The feature that stands out at this site is a tyrosine in a short run of prolines, an aromatic ring held out on a loop that offers few polar partners. The target is a DUF4262 domain-containing protein from Actinomycetes, and the sequence shown may be one domain of it. The binder is a 63-residue minibinder.

Target: MCFECENRDRSGYLERLRGGVAARGWLVQGVEGAGPYPPWAYTIGLSGYGLPELVVTGLPALAAGGLLNNLAAQVLRGSPPTAGERIQLPDGPLVEVVELTEPSVHLVFAAALYGPEIRALQLVHADAQGRFPWSPDYRDGRAGQPVLGPRHAH

Starting binder: MKEYKLRFKDKEIKVRLRPSEDNVERIYVDVDSDEEYTEELEEEIIELFHMAQKFLLEKEEEE

The predicted pose of the binder on its target:
Amino acid sequence: MCFECENRDRSGYLERLRGGVAARGWLVQGVEGAGPYPPWAYTIGLSGYGLPELVVTGLPALAAGGLLNNLAAQVLRGSPPTAGERIQLPDGPLVEVVELTEPSVHLVFAAALYGPEIRALQLVHADAQGRFPWSPDYRDGRAGQPVLGPRHAH
Amino acid sequence: MKEYKLRFKDKEIKVRLRPSEDNVERIYVDVDSDEEYTEELEEEIIELFHMAQKFLLEKEEEE
């Protein structure tokens, strides 16, 4: 047995993601920043079932992960939400669903696994006053939840 | 865990992986900036997060 072969590094990051998806059906990819940068989180794996991936911005990665893990499980048992739908999450925020127009640009690792034809839905959450990012009063003007697609026309 | 250094415009960026938890993989992007978040910075932050992810993907393909 080659000593250098045993001392070679683990599989790369993408291969770890593949393994996690294979083992659990999906995983959540978080992108966090220091200081003023709103976090990002998205699922990887729902595309393998022919379903859109789910996205949240502006929440800490583990809080977003809890929300996304729960909703992914529900989507696999039923149907995904649709763009424009408002959902009151149990013990959670009111959200409005936005479909991303260029999901492969934002969900880099999901696109790496499934190609550029993936779909994605962002769960856009309201602030403490029930306002959404497209309101000028959202978070008293402080923003902090990037919306990665156009709001569904009503 | 390895830390990668990048340049983004006039800023130095550090990208690293944090330990995963609760089925969440965590990429951490550290930017040396005193700026507060504003809507004017939103597009730059989106570009930054795209670049950090693409860089990590490219390192995987090279190795």
């Amino acid at each position: 047995m080659c000593f250098e072969c045993e001392n070679r590094d683990r599989s790369g990051y993408l291969e770890r993601l593949r393994g996690g998806v294979a083992a659990r059906g999906w995983l959540v990819q978080g992108v966090e920043g220091a200081g003023p940068y709103p976090p990002w989180a998205y699922t990887i794996g729902l595309s393998g079932y022919g379903l859109p991936e789910l996205v949240v911005t502006g929440l800490p990665a583990l809080a977003a992960g809890g929300l996304l893990n729960n909703l992914a499980a529900q989507v696999l048992r039923g149907s995904p939400p649709t763009a424009g739908e408002r959902i009151q999450l149990p013990d959670g925020p009111l959200v409005e669903v936005v479909e991303l127009t260029e999901p492969s640009v934002h969900l880099v690792f999901a696109a790496a696994l499934y190609g550029p034809e993936i779909r994605a839905l962002q769960l856009v959450h309201a602030d403490a006053q029930g306002r959404f990012p497209w309101s000028p009063d959202y978070r008293d003007g402080r923003a902090g939840q990037p919306v990665l697609g156009p709001r569904h026309a009503h | 865990m390895k830390e990668y250094k990048l340049r983004f415009k006039d800023k130095e960026i550090k990208v690293r992986l944090r330990p995963s938890e609760d089925n969440v993989e965590r990429i951490y992007v550290d930017v040396d900036s005193d700026e507060e978040y504003t809507e004017e910075l939103e597009e730059e932050i989106i570009e930054l997060f795209h670049m950090a992810q693409k860089f990590l993907l490219e390192k995987e393909e090279e190795e």

That tyrosine is target Tyr37, flanked by Pro36, Pro38 and Pro39. Beside it run a target strand (Leu27 to Gly33) and an apolar patch that includes Trp40, Val105 and Phe109. The binder lays its third strand along the target strand and its long helix over the patch. No lab work stands behind any of this: the structures are computed, and each effect is called from how a structure prediction model scores the interface. Both chains have a Tyr37, so I say whose residue is meant.

## V24M

The V24M form of the binder is predicted to grip the target just as tightly, so the running best stays as it is. Binder Val24, on strand 3, packs against target Val28 and Leu62. Met24 keeps Val28 and trades Leu62 for Ala61. One apolar side chain stands in for another on an apolar surface, which probably explains the small effect.

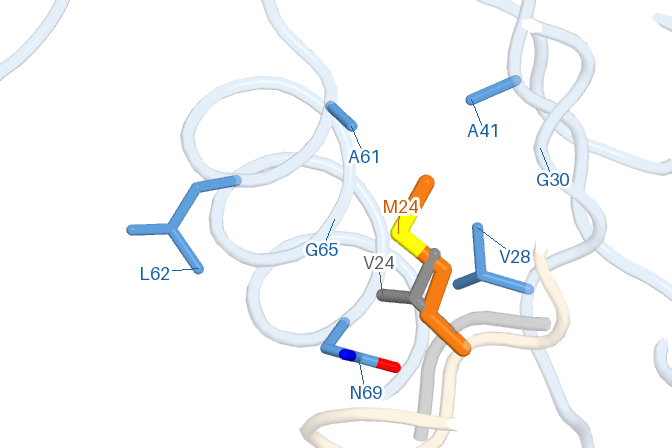
Close-up of V24M, with the old side chain in gray, the new one in orange and target residues including Val28, Ala61 and Leu62 in blue. Only one of the repeated predictions is pictured each time, with dashes for its possible hydrogen bonds; the text goes by what most predictions agree on, which may be fewer bonds.

## V29T

With V29T in place, the binder is predicted to match the running best, which is kept unchanged. Position 29 sits on strand 3, where its backbone pairs with target Glu32 and Ala34. That pairing survives, and the Thr29 side chain adds a hydrogen bond to the backbone of Glu32. Binder Phe49 loses its contact with target Tyr37, which may offset the gain.

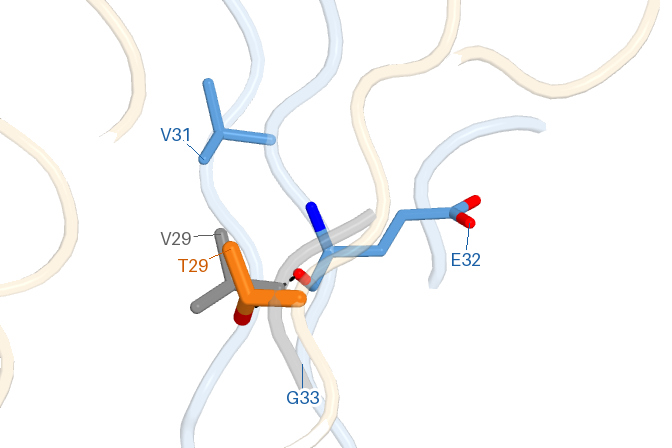
Close-up of V29T with target residues Val31, Glu32 and Gly33.

## Y37F

Binding after Y37F is predicted to be far weaker, and the replacement is dropped. Binder Tyr37, in the loop before the helix, packs on target Pro36, Pro38, Ala143 and Gly144. With Phe37, the model no longer settles on a dependable placement for the binder. Only a hydroxyl is gone, and the earlier model shows no hydrogen bond from it, so the contacts don't explain so large a drop.

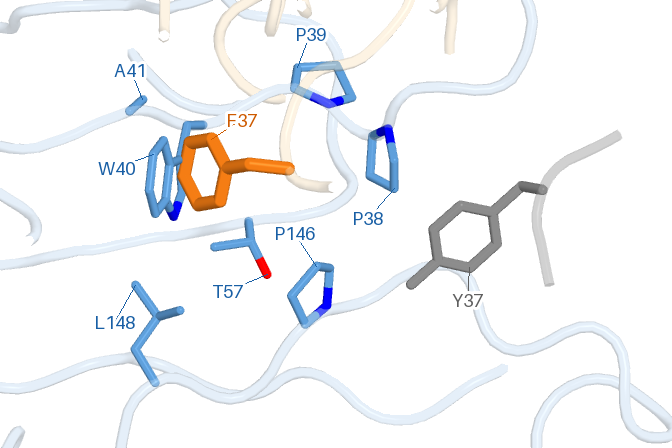
Close-up of Y37F, the variant laid onto the earlier design's pose, with target residues including Pro38, Pro39 and Trp40.

## H50I

H50I in the binder: likely a better binder than the running best, by the model's prediction, so it becomes the new running best. His50, on the helix, touches target Trp40, Val105 and His106 and hydrogen-bonds to His106. Ile50 gives up that bond but keeps all three packing contacts. A likely reason for the gain is that an apolar side chain suits Trp40 and Val105 better than a polar one.

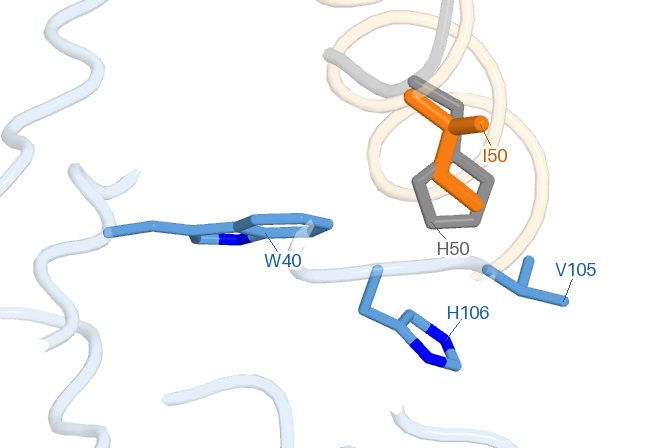
Close-up of H50I with target residues Trp40, Val105 and His106.

## E21W+E42P+I50L+E60R

Introduced into the running best, E21W+E42P+I50L+E60R is predicted to produce a loss in binding to the target, and none of the four is kept. Trp21 still packs on target Leu62, and Leu50 keeps the contacts of Ile50. On the same helix, Pro42 loses the contact with target Pro146 and Arg60 loses the one with target Tyr13. Those two losses may contribute, but the replacements came together and can't be ranked.

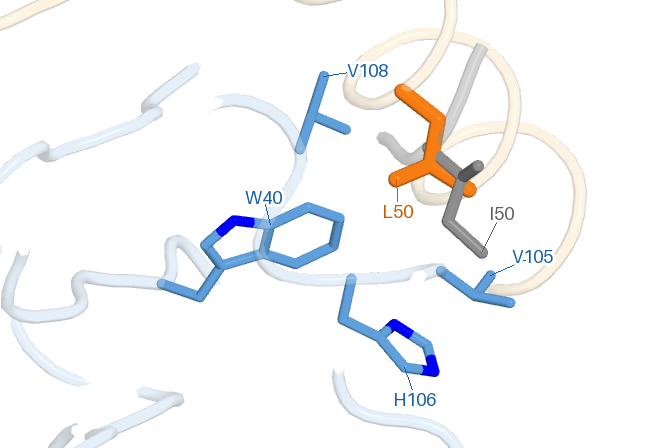
Close-up of I50L with target residues Trp40, Val105, His106 and Val108.

## R26S

For the R26S variant, the predicted binding affinity holds steady, and the running best keeps its arginine. Arg26, on strand 3, forms a salt bridge with target Glu32. Ser26 replaces it with a hydrogen bond to the same residue and packs on target Gly30. Keeping a polar link to Glu32 may be enough here.

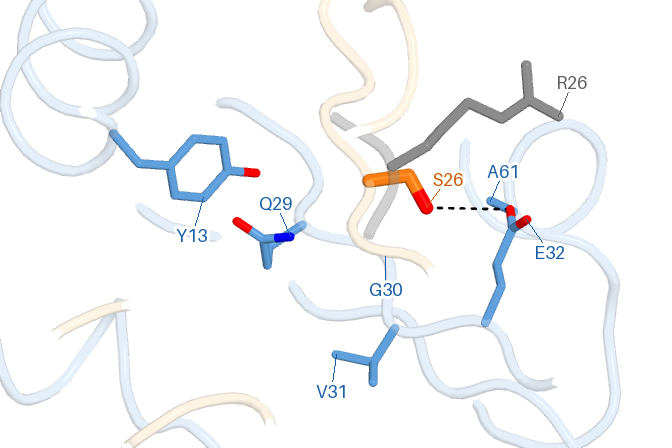
Close-up of R26S with target residues including Gly30, Glu32 and Ala61.

## D22G

The D22G form of the binder is predicted to grip the target more tightly, and Gly22 joins Ile50 in the running best. Asp22 lies in the loop before strand 3, only just within reach of target Arg24. Gly22 makes a hydrogen bond to Arg24 through its backbone. Removing the side chain may let the loop sit closer, though a single new bond is thin evidence.

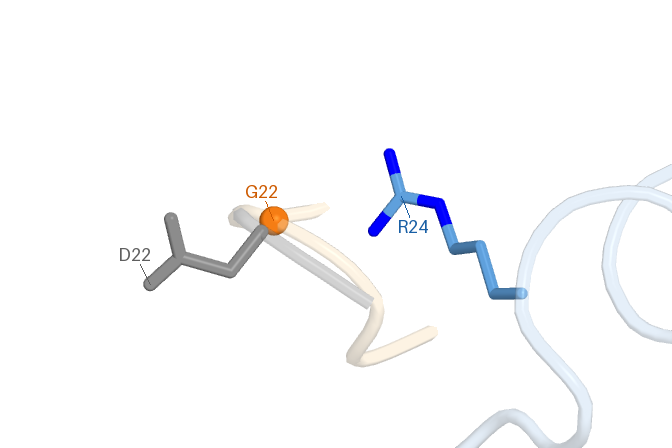
Close-up of D22G with target residue Arg24.

## K11V+V31I+Y37I+L57M

With K11V+V31I+Y37I+L57M in place, the binder is predicted to underperform the running best, which is left alone. Ile31 and Met57 hold the contacts of the residues they replace, and position 11 is marginal either way. The clearest change is at binder position 37: Ile37 touches target Pro36 and Tyr37 but loses Pro38, Ala143 and Gly144. Losing the aromatic ring is a plausible cause, but this set doesn't isolate it.

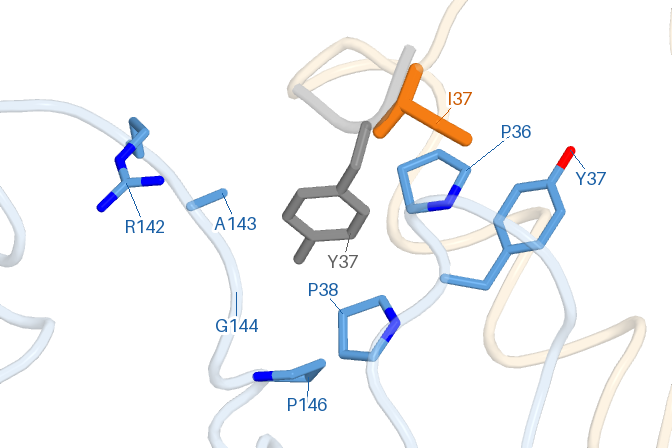
Close-up of Y37I with target residues including Pro36, Tyr37, Pro38, Ala143 and Gly144.

## I27V+V29I+I45A+E63Q

Binding after I27V+V29I+I45A+E63Q is predicted to be stronger, and all four are carried forward. On strand 3, Val27 keeps its backbone pairing and its contact with target Phe109, while Ile29 newly packs on target Val31. On the helix, the smaller Ala45 still touches target Tyr37. Position 63 has no steady contact before or after. Other contacts are lost, so the interface doesn't show which replacement, if any single one, brings the gain.

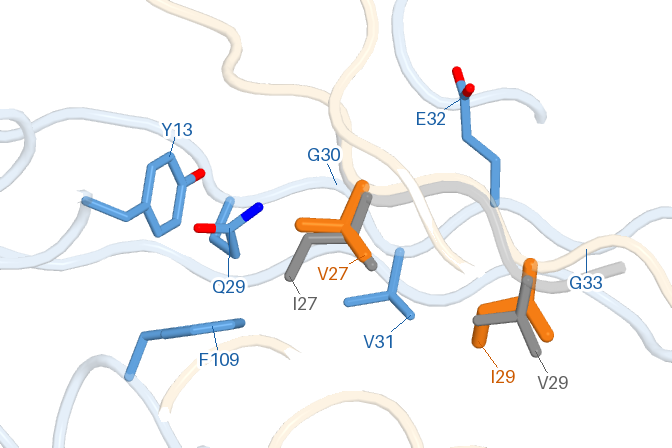
Close-up of I27V and V29I with target residues including Tyr13, Val31, Glu32 and Phe109.

## L17R

L17R in the binder: likely on par with the running best, as predicted, so Leu17 remains. On strand 2, both Leu17 and Arg17 pack on target Tyr13. The new arginine sits near target Arg16, a like charge that should be unfavorable. Binder Ser20 gains a hydrogen bond to Arg16, which may help to balance it.

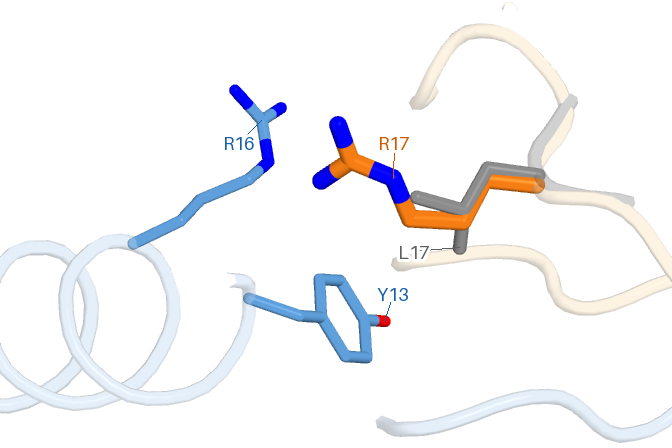
Close-up of L17R with target residues Tyr13 and Arg16.

## E44F

Introduced into the running best, E44F is predicted to produce no net change in binding to the target, and Glu44 stays. This helix residue both packs on and hydrogen-bonds to target Tyr37. Phe44 loses the bond but still packs there. Contact between two aromatic rings may make up for the lost polar link.

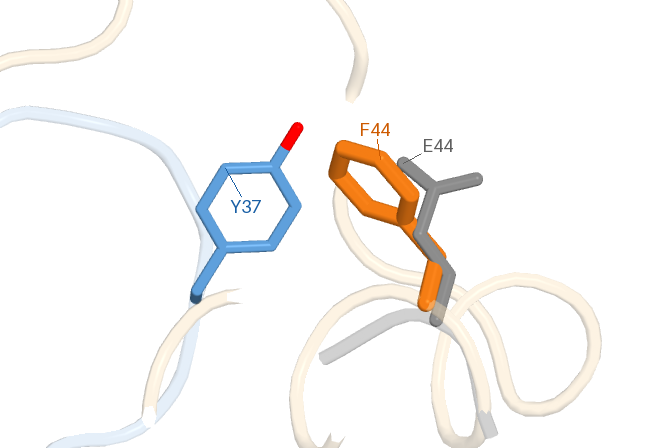
Close-up of E44F with target residue Tyr37.

## E21K

For the E21K variant, the predicted binding affinity holds steady, and the running best is unchanged. Position 21, in the loop before strand 3, packs on target Leu62 with either side chain. Leu62 is uncharged, which may be why reversing the charge matters so little.

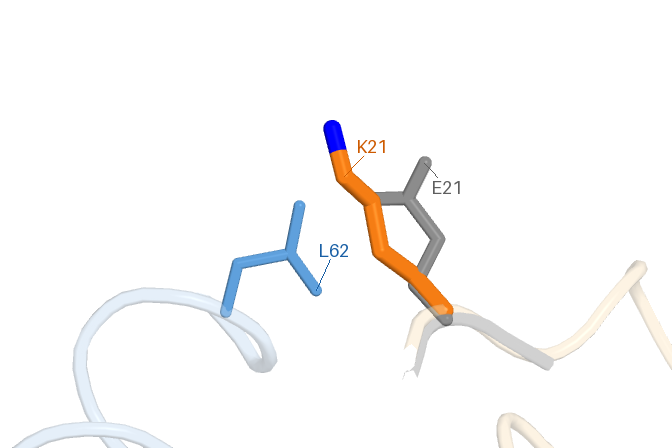
Close-up of E21K with target residue Leu62.

## L17F+S33I+L41I+L56F

The L17F+S33I+L41I+L56F form of the binder is predicted to grip the target less tightly, and all four are dropped. Phe17 still packs on target Tyr13, and Phe56 touches Tyr13 as well as Phe109. Ile33 and Ile41 both reach target Pro36 and Tyr37. Contacts at the replaced positions are kept or extended, so they don't explain the loss. Binder Glu25 does lose its packing on target Leu27 and Gln29.

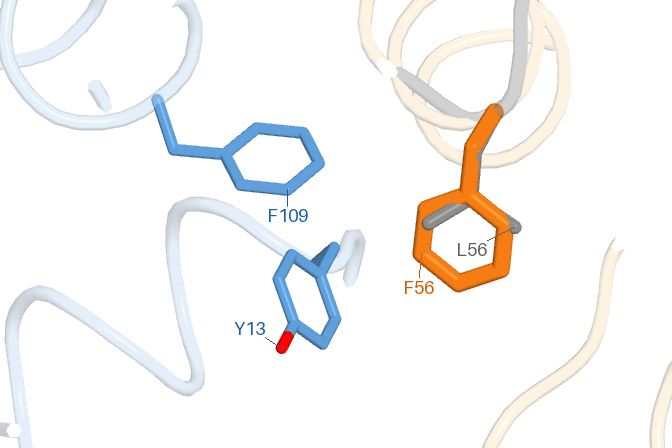
Close-up of L56F with target residues Tyr13 and Phe109.

## D30N+Y37F+L56R+Q63K

With D30N+Y37F+L56R+Q63K in place, the binder is predicted to fall far below the running best, which stays put. Asn30 keeps its contact with target Ala34, and position 63 still touches nothing steadily. Phe37 loses target Pro38, Ala143 and Gly144. On the helix, Arg56 swaps target Phe109 for Tyr13. Y37F alone was already predicted to be very costly in the starting design, so it probably matters here too, but a charged residue in place of Leu56 could add to the damage.

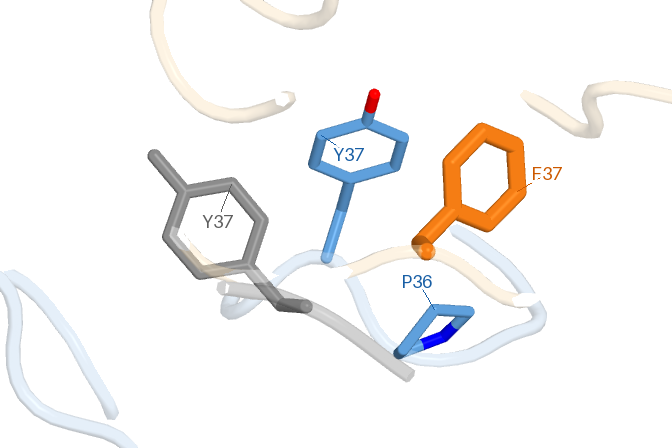
Close-up of Y37F, the old binder laid onto the new pose, with target residues Pro36 and Tyr37.

## E60D

Binding after E60D is predicted to be the same, and Glu60 is retained. Near the end of the helix, Glu60 packs on target Tyr13. Asp60 touches Gly12 too, and its side chain hydrogen-bonds to the backbone of Tyr13 and Leu14. Elsewhere, binder Val27 loses target Phe109, which may cancel the benefit.

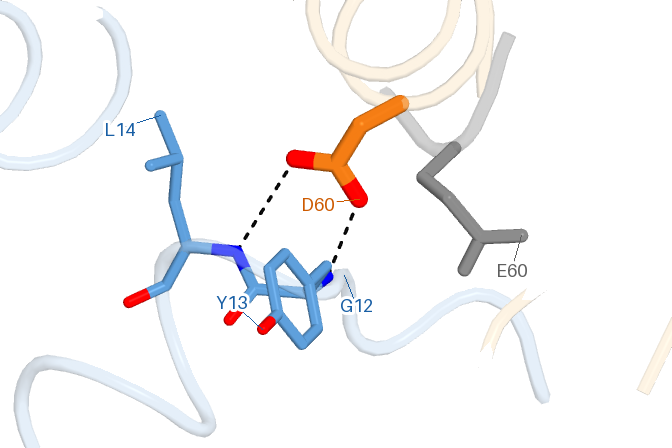
Close-up of E60D with target residues Gly12, Tyr13 and Leu14.

## R26K+S33T+A45L+F49L

R26K+S33T+A45L+F49L in the binder: likely a poorer binder than the running best, by prediction, so none is adopted. Lys26 loses the salt bridge to target Glu32, while Thr33 and Leu45 gain contact with target Pro36. On the helix, Leu49 keeps target Tyr37 and Trp40 but loses Val31, Pro38 and Pro39. The smaller, non-aromatic side chain at 49 is a reasonable suspect, but the set doesn't single it out.

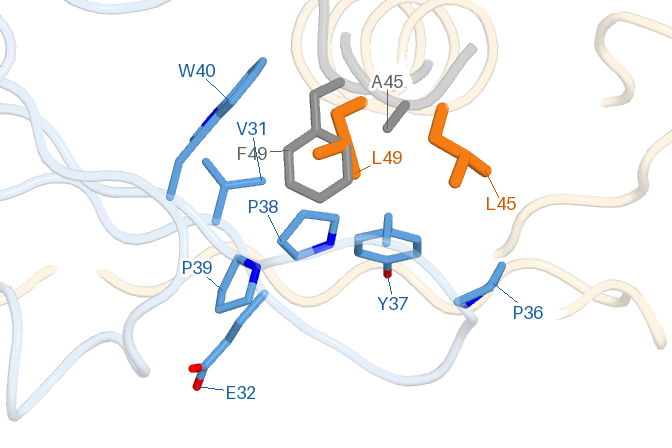
Close-up of F49L and A45L with target residues including Val31, Pro36, Tyr37, Pro38 and Trp40.

## I29R

Introduced into the running best, I29R is predicted to produce no net change in binding to the target, and Ile29 stays. Arg29 still packs on target Val31, and its side chain hydrogen-bonds to the backbone of Glu32 and Pro38. The strand pairing seen with Ile29 is no longer present, and binder Glu25 loses its salt bridge to target Arg16. Gains and losses plausibly cancel.

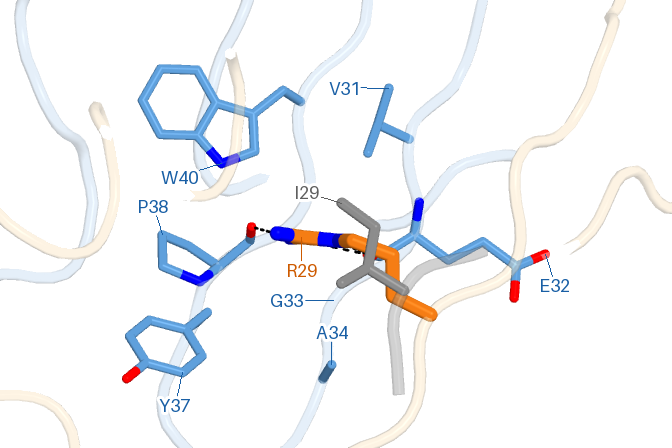
Close-up of I29R with target residues including Val31, Glu32, Ala34, Tyr37 and Pro38.

## E36H

For the E36H variant, the predicted binding affinity holds steady, and the running best keeps Glu36. This loop residue only grazes target Pro36, and His36 does no more. With so little contact to alter, a small effect is unsurprising.

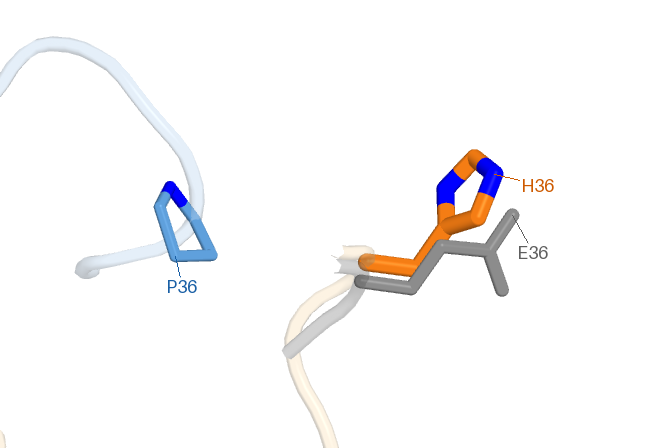
Close-up of E36H with target residue Pro36.

## E21I

The E21I form of the binder is predicted to grip the target just as tightly, so Glu21 stays. Ile21 packs on target Leu62, as Glu21 does. An apolar side chain should suit leucine, but this spot may be too peripheral for that to count.

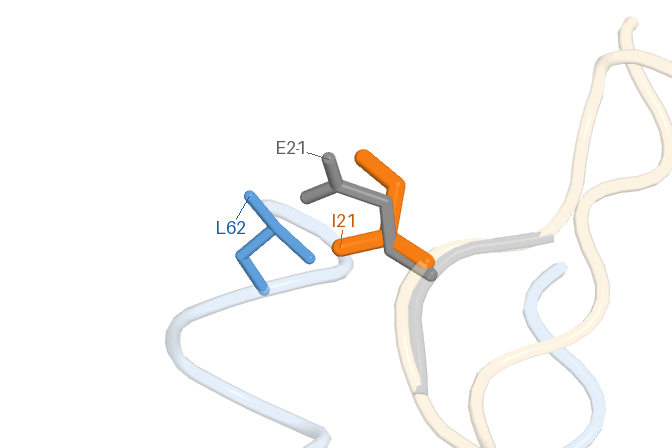
Close-up of E21I with target residue Leu62.

## Where it ends up

The overall best is the running best set by I27V+V29I+I45A+E63Q, which also carries H50I and D22G. It is predicted to bind far better than the starting design.

Final binder: MKEYKLRFKDKEIKVRLRPSEGNVERVYIDVDSDEEYTEELEEEAIELFIMAQKFLLEKEEEQ

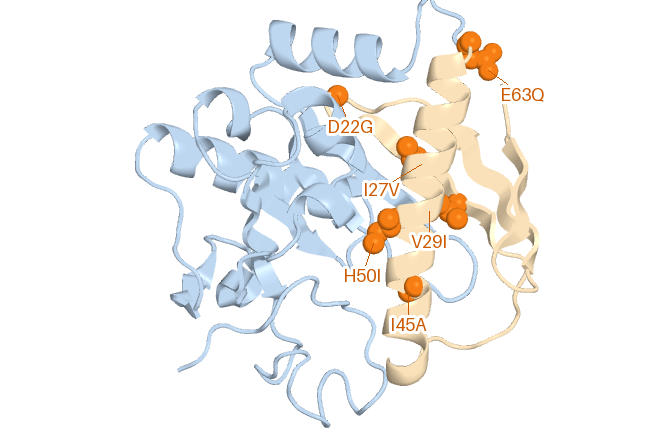
The whole final complex, with the target in pale blue, the binder in pale orange and the side chains that differ from the start as orange spheres.

## What this target wants from a binder

The predictions favor keeping a tyrosine at binder position 37, against target Pro36, Pro38, Ala143 and Gly144. Phenylalanine is very costly there on its own, and isoleucine appears only in a losing set. On the helix, they favor an apolar residue at 50, facing Trp40, Val105 and His106: isoleucine beats histidine, while leucine is untested alone. Phe49 and Leu56 also look worth keeping against the aromatic and proline-rich surface, though their replacements were tried only in losing sets.

Strand 3 needs its backbone pairing with the target strand more clearly than any one side chain. Position 24 accepts valine or methionine, and position 29 accepts quite different residues, with Arg29 the one case where side-chain bonds seem to stand in for the pairing. Glycine is favored over aspartate at 22, although its bond to Arg24 is absent from the final model, so the reason remains open.

The rim is forgiving. Position 21 takes glutamate, lysine or isoleucine, and single changes at 17, 26, 36, 44 and 60 make little difference, so the salt bridge from Arg26 to Glu32 looks dispensable. What to avoid, on these predictions, is altering binder Tyr37 at all, and, with less certainty, putting a charge at 56, shrinking Phe49 or placing proline at 42.